# Tuning a helical minibinder against a velvet domain

The target is a velvet domain-containing protein from Coleophoma, possibly a single domain of it: MLGLAVQPPVRARPGMALYPPPVATLSSNVDMFDELSRIWVVATLVQHNGDVVADRVTGSLSDSAHPMPRALSTHREQAYFCFPNLVIRCPGTYRLRITMMRMDNASHTASPVRVEEQVETVTITVADVECRQPKMTSAERSYLRALRSDGLNIPSPS

The starting design is a 65-residue minibinder: MDDFLEKIVEIASKLWKENEEIMKKYKKKSGGPKDNLEKYVRKAGEPLLERFDREIQELMREERN

In silico complex, binder last:
């Protein structure tokens, strides 16, 4: 089950990297370690009407499934996905849509890639004015702390 | 599934064969420590993800033009 452990900020400035970075998670009651290499995610920027806005976001728009560090493994979460360098270029009101795809190894002649799940983030209001960063929840801070301790290189807010 | 997402899925399908080659290298190390295999998969997969990301960004530019 695809979820969000860390939301992007509700307010951002154009041209500045989103902090905190969104972190998605994959939860399962079944050990998925041998399946993680077949799971990719992609982030797309959407307006409230659902329109995808292609030139308004830059950065790494995709990720593979990273095994959950032991510090977080007690939450049934098996993997995480992080988008650490997203920049929205234009003022506006957006959400990030995160789509999970699975590569099916069993069908060599059919479509090998399926869309499994989608989730959308909180609304991000992007404006040219100086914005105070909203506080992350304590749960989100603990999540990022655990990921950094596992070696995830997350840039500081700019 | 919208048309934009269908095109993303097509890009991923084209790159799937290379991902299978990475997985073959993972399976050849069966019986090795899991930490080493995780590091190998992450490093070997990074260029493929970068290609995927670039093709998605190009698709987004084409959809606007």
């Amino acid at each position: 089950m695809l979820g969000l452990a860390v939301q992007p900020p509700v307010r951002a400035r154009p041209g500045m990297a989103l902090y905190p970075p969104p972190v998605a998670t994959l939860s399962s009651n079944v050990d998925m370690f041998d399946e993680l290499s077949r799971i990719w995610v992609v982030a797309t920027l959407v307006q409230h009407n659902g329109d995808v806005v292609a030139d308004r976001v830059t950065g790494s728009l995709s990720d593979s499934a990273h095994p959950m560090p032991r510090a977080l493994s007690t939450h049934r979460e098996q993997a995480y996905f992080c988008f650490p360098n997203l920049v929205i270029r234009c003022p506006g009101t957006y959400r990030l849509r995160i789509t999970m795809m699975r590569m099916d190894n069993a069908s060599h002649t059919a479509s090998p890639v399926r869309v499994e799940e989608q989730v959308e983030t909180v609304t991000i209001t992007v404006a040219d004015v100086e914005c105070r960063q909203p506080k992350m929840t304590s749960a989100e801070r603990s999540y990022l702390r655990a990921l950094r301790s596992d070696g995830l290189n997350i840039p500081s807010p700019s | 599934m919208d048309d934009f997402l269908e095109k993303i899925v097509e890009i991923a399908s084209k790159l799937w064969k290379e991902n299978e080659e990475i997985m073959k290298k993972y399976k050849k190390k069966s019986g090795g420590p899991k930490d080493n295999l995780e590091k190998y998969v992450r490093k070997a997969g990074e260029p493929l993800l970068e290609r995927f990301d670039r093709e998605i960004q190009e698709l987004m530019r084409e959809e606007r033009n």

The binder lays two helices across the target's strands, covering target Trp40, Val42, Met101, Val113 and Val115. Its second helix also follows a target loop from Gly59 to Pro67 and reaches target Phe33 on a helix.

All structures and effects on binding described here are computed, not measured. Each variant is made from the best design so far, the incumbent, and compared with it.

## L5F and R64Y

The variant carrying L5F and R64Y is a poorer predicted binder than the starting design. Binder Leu5, in the first helix, rests against target Thr99 and Val115. Phenylalanine keeps Thr99 but trades Val115 for target Thr44 and Arg97, and the binder shifts. Near the binder's C terminus, Tyr64 touches target Asp55, as arginine does. The ring at position 5 may be too bulky for the original fit, though either mutation could be responsible.

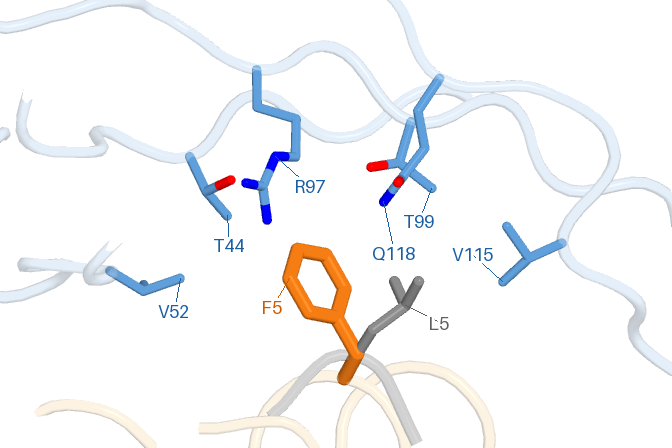
L5F is shown with the old side chain in gray, the new one in orange and target residues, including Thr44, Arg97, Thr99 and Val115, in blue. In every panel, a dashed line is a polar contact in that particular model; the text goes by what most predictions agree on, which may be fewer bonds.

## L49Y and F52S

Combining L49Y with F52S also gives a poorer predicted binder. In the incumbent's second helix, Leu49 contacts target Trp40, Asp63 and Ser64, while Phe52 contacts target Trp40, Ser62 and Met101. The variant cannot be placed reliably, so its contacts are unknown. Serine removes a large nonpolar surface and tyrosine demands extra room, and either could plausibly spoil the fit around the target's tryptophan.

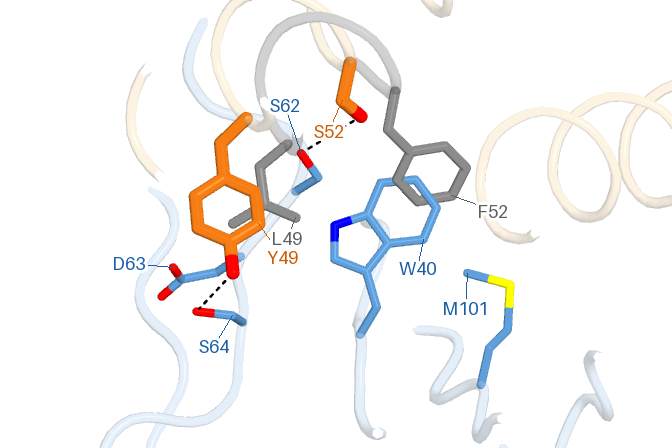
L49Y and F52S are shown with target Trp40, Ser62, Asp63, Ser64 and Met101.

## L5I and L48K

With L5I and L48K, the design is a poorer predicted binder. Binder Ile5, branched closer to the backbone than leucine, only grazes target Thr99, Val115 and their neighbors. Binder Leu48 lies against target Trp40, whereas lysine finds no lasting partner. Both mutations reduce nonpolar packing, which a new salt bridge from binder Lys34 to target Asp31 apparently cannot offset.

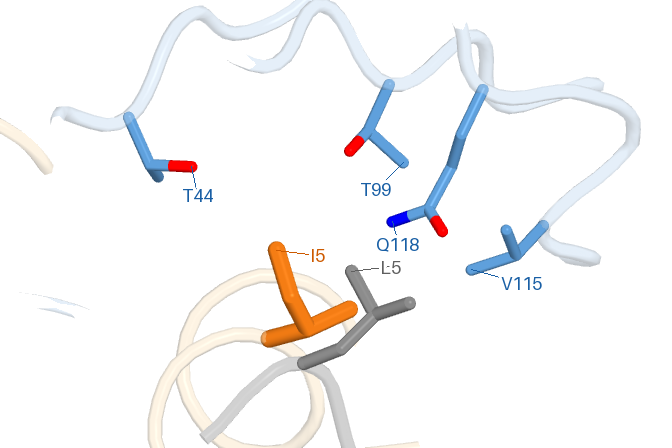
L5I is shown with target Thr44, Thr99, Val115 and Gln118.

## M1L and E38R

M1L with E38R yields a comparable predicted binder, and the starting design remains the incumbent. At the binder's N terminus, leucine reaches target Val115, where methionine has no stable contact. In the second helix, Glu38 sits against target Phe33 and Pro67, but arginine merely brushes target Pro67 and Met68. A gain and a loss may cancel, or neither may matter much.

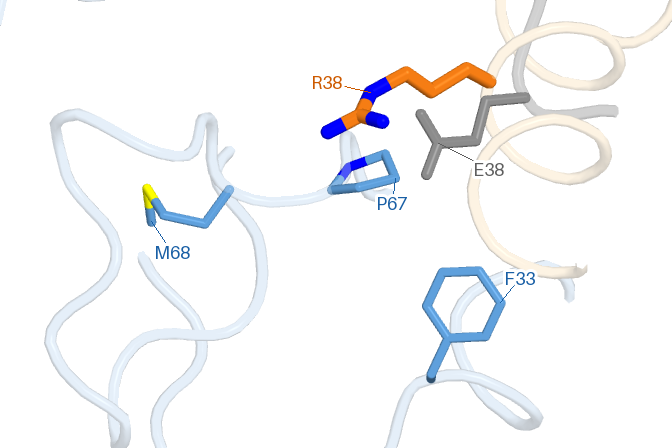
E38R is shown with target Phe33, Pro67 and Met68.

## K27L and V41I

Predicted binding is about the same with K27L and V41I, so neither is kept. Binder Lys27 has no consistent partner here, and leucine only skims target Ser37. Binder Val41 packs against that serine, while the larger isoleucine makes glancing contacts with target Ala65, His66 and Pro67. The added nonpolar surface seems to find no snug place.

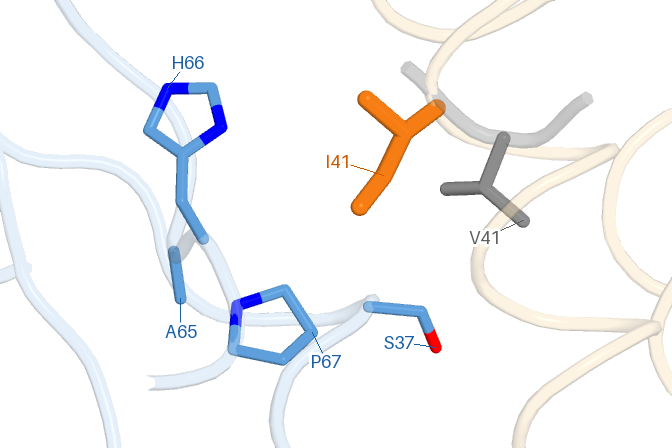
V41I is shown with target Ser37, Ala65, His66 and Pro67.

## R64K

R64K alone gives an equivalent predicted binder and is set aside. Lysine preserves the positive charge at the binder's tail but loosens the contact with target Asp55, suggesting that close packing here contributes little.

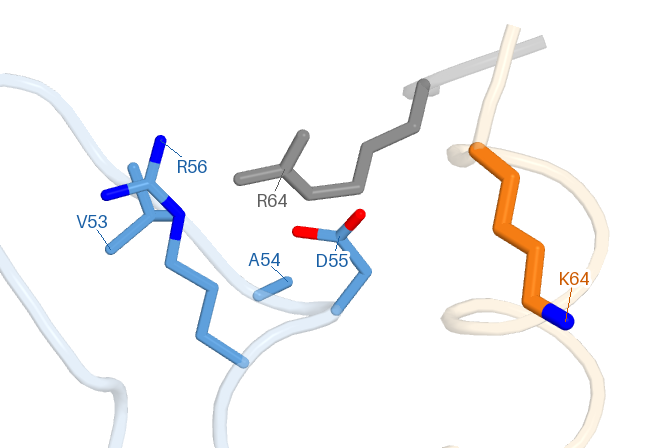
R64K is shown with target Val53, Ala54, Asp55 and Arg56.

## M60A

The M60A variant is a better predicted binder and becomes the incumbent. Binder Met60, late in the second helix, contacts target Thr44, Ala54 and Leu61, whereas alanine sits against target Ala54 and Asp55. Farther away, binder Leu37 gains target Phe33 and Leu36, and binder Ala12 replaces Ile8 against target Met101. Alanine is small and favors helices, so it may let the whole binder settle more comfortably.

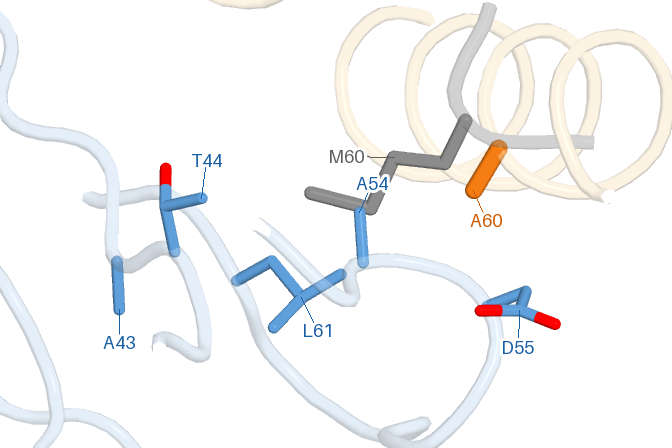
M60A is shown with target Thr44, Ala54, Asp55 and Leu61.

## Y40V and D53N

Adding Y40V and D53N produces a better predicted binder, and both are carried forward. Binder Tyr40 lightly touches target Ser37 and Trp40, while valine makes no sustained contact. Binder Asp53 hydrogen-bonds to the backbone of target Leu61 and Ser62, and asparagine bonds instead to that of Gly59 and Leu61.

An amide can both donate and accept hydrogen bonds, which may suit this exposed backbone better than a carboxylate does. However, contacts also change elsewhere: binder Asn19 gains target Met103, and binder Glu20 forms a salt bridge with target Arg38, which binder Trp16 leaves. Neither mutation can be credited alone.

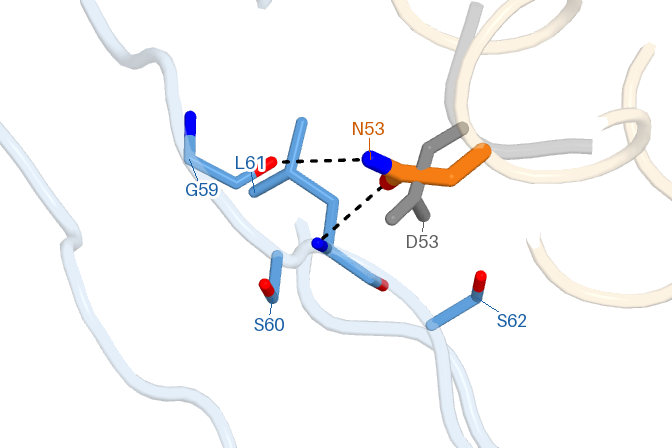
D53N is shown with target Gly59, Ser60, Leu61 and Ser62.

## K34E and E38V

Together, K34E and E38V make a better predicted binder, which takes over as incumbent. Binder position 34, early in the second helix, touches target Phe33 as either lysine or glutamate. Binder Glu38 touches only Phe33 at this stage, whereas valine also meets target Pro67. A compact nonpolar side chain is a reasonable match for these two rings, although the charge reversal at position 34 may contribute too.

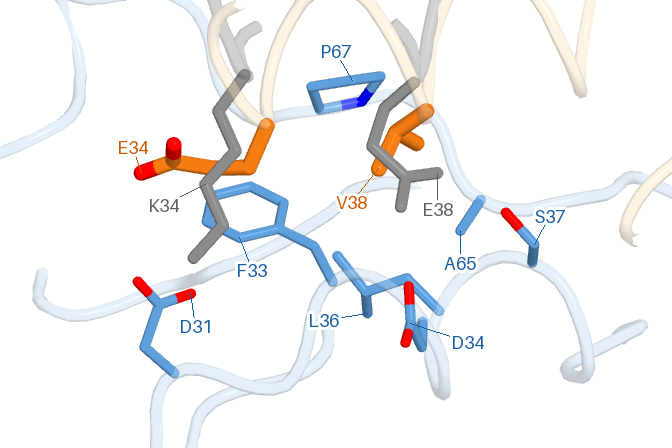
K34E and E38V are shown with target residues including Asp31, Phe33 and Pro67.

## R42E

R42E makes the design a far poorer predicted binder. From the second helix, Arg42 forms a salt bridge with target Asp63, hydrogen-bonds to target Ser64 and His66, and packs against that histidine. Glutamate keeps none of these interactions and would be expected to repel the aspartate. The effect extends to the first helix, where Leu15 loses target Trp40 and Asn19 loses target Ser37 and Met103. This single mutation points to Arg42 as an anchor for the wider interface.

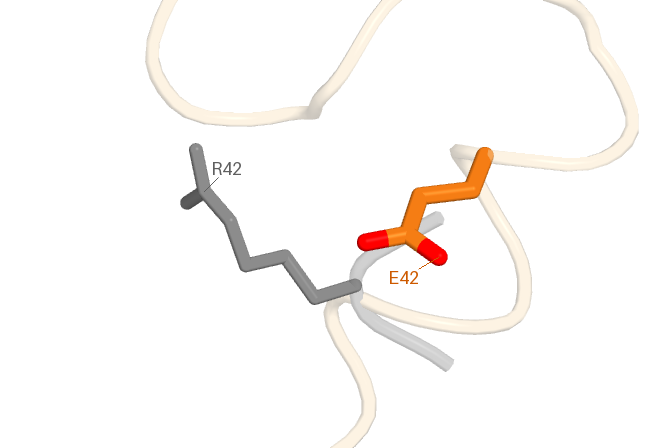
R42E is shown with the old binder laid onto the new pose and no target residue within drawing range.

## Q57L

The Q57L variant is a similar predicted binder, so the incumbent stands. Binder Gln57, in the second helix, lies against target Leu61. Leucine keeps that contact and adds target Thr58, but the extra packing brings no evident benefit.

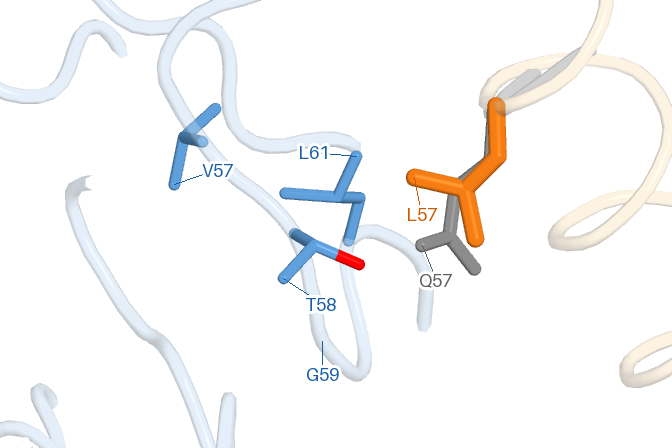
Q57L is shown with target Val57, Thr58, Gly59 and Leu61.

## S13A and G45V

Pairing S13A with G45V results in a poorer predicted binder. Binder position 13 touches target Pro112 before and after, and position 45 has no persistent contact in either form, so the direct contacts do not explain the result. Valine in place of glycine might disturb how the binder's helices fit together. Consistent with some rearrangement, binder Trp16 exchanges target Asn105 for Arg38, and binder Asn19 loses target Met103.

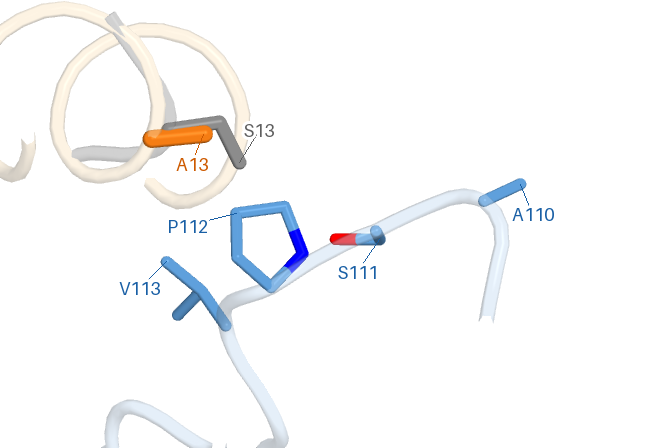
S13A is shown with target Ala110, Ser111, Pro112 and Val113.

## L48Q and N53D

The variant with L48Q and N53D is a poorer predicted binder. Binder Gln48 still meets target Trp40, but offers a more polar surface than leucine. Binder Asp53 returns to the backbone of target Leu61 and Ser62, giving up Gly59. The links from binder Asn19 to target Met103 and from binder Glu20 to target Arg38 also disappear. This reversal fits a preference for asparagine at position 53, though the accompanying mutation prevents a firm conclusion.

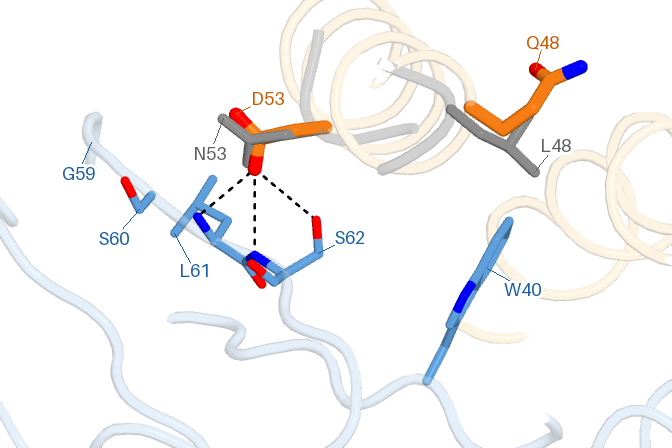
L48Q and N53D are shown with target Trp40 and Gly59 through Ser62.

## E20Q and V38R

Introducing E20Q and V38R leaves a poorer predicted binder. Binder Gln20 keeps the hydrogen bond to target Asn105 but, being neutral, loses the salt bridge to target Arg38. The bridge from binder Lys27 to target Asp34 goes as well. The binder's new arginine retains target Phe33 and Pro67 and pairs with target Asp31, while binder Asp35 pairs with target Arg70. The losses along the first helix may outweigh these gains, since salt bridges need not be of equal value.

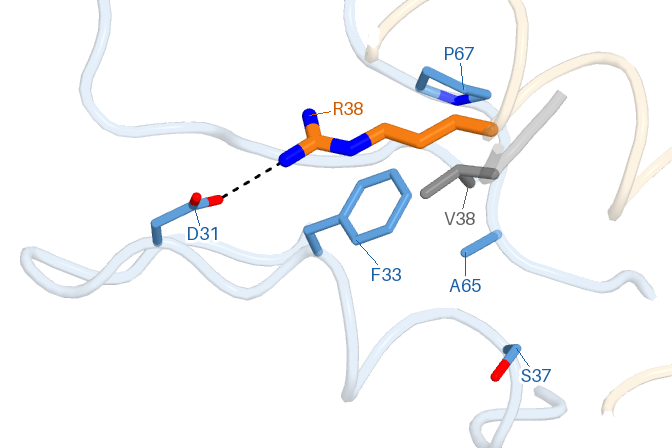
V38R is shown with target residues including Asp31, Phe33 and Pro67.

## R64K in a changed background

On the present incumbent, R64K again gives a comparable predicted binder and is not adopted. Binder Arg64 now forms a salt bridge with target Asp55, whereas lysine only rests against it. Both lie near the like charge of target Arg89, which may limit what the bridge is worth.

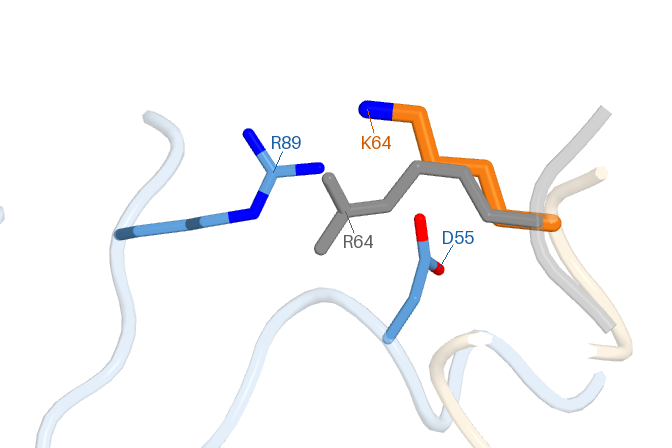
R64K is shown with target Asp55 and Arg89.

## M1V and L37D

M1V plus L37D gives a poorer predicted binder. Binder Met1 now reaches target Val115, and the shorter valine does not. Binder Leu37 has no regular target contact in the incumbent, while aspartate meets target Phe33 and binder Glu34 loses it. Lost packing at the N terminus could be the cause, as could replacing a helix-favoring leucine with aspartate.

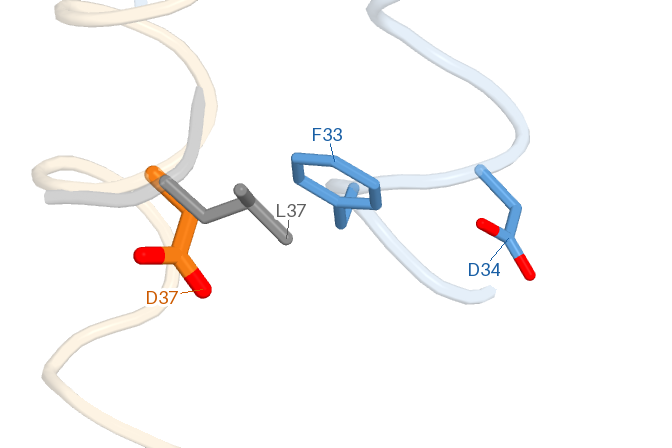
L37D is shown with target Phe33 and Asp34.

## The resulting design

The best design carries K34E, E38V, Y40V, D53N and M60A: MDDFLEKIVEIASKLWKENEEIMKKYKKKSGGPEDNLVKVVRKAGEPLLERFNREIQELAREERN

It is a far better predicted binder than the starting design, and its interface is modelled with confidence.

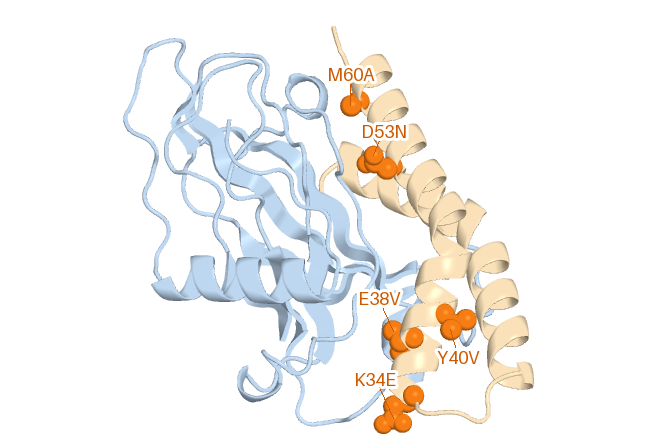
The whole complex is shown with the target in pale blue, the binder in pale orange and side chains that differ from the start as orange spheres.

## What the target wants

The predictions favor a nonpolar center. Binder Ala12, Leu15, Leu48 and Phe52 surround target Trp40, with Leu49 against the neighboring loop, while binder Phe4, Leu5, Ile8, Val9 and Trp16 extend across the strands. Variants that reshape Leu5, make position 48 polar or replace Leu49 and Phe52 all fare worse, although each carries two mutations.

Around this center, the predictions favor specific polar partners. The clearest is binder Arg42, facing target Asp63, Ser64 and His66, where charge reversal is the main thing to avoid. Paired mutations also support an amide at binder position 53 for the target's loop backbone and an acid at position 20 for target Arg38.

At the edges, the favored side chains are compact: alanine at binder position 60, and valine at 38 together with glutamate at 34. Leucine at 57 and lysine at 64 are tolerated but bring no predicted gain.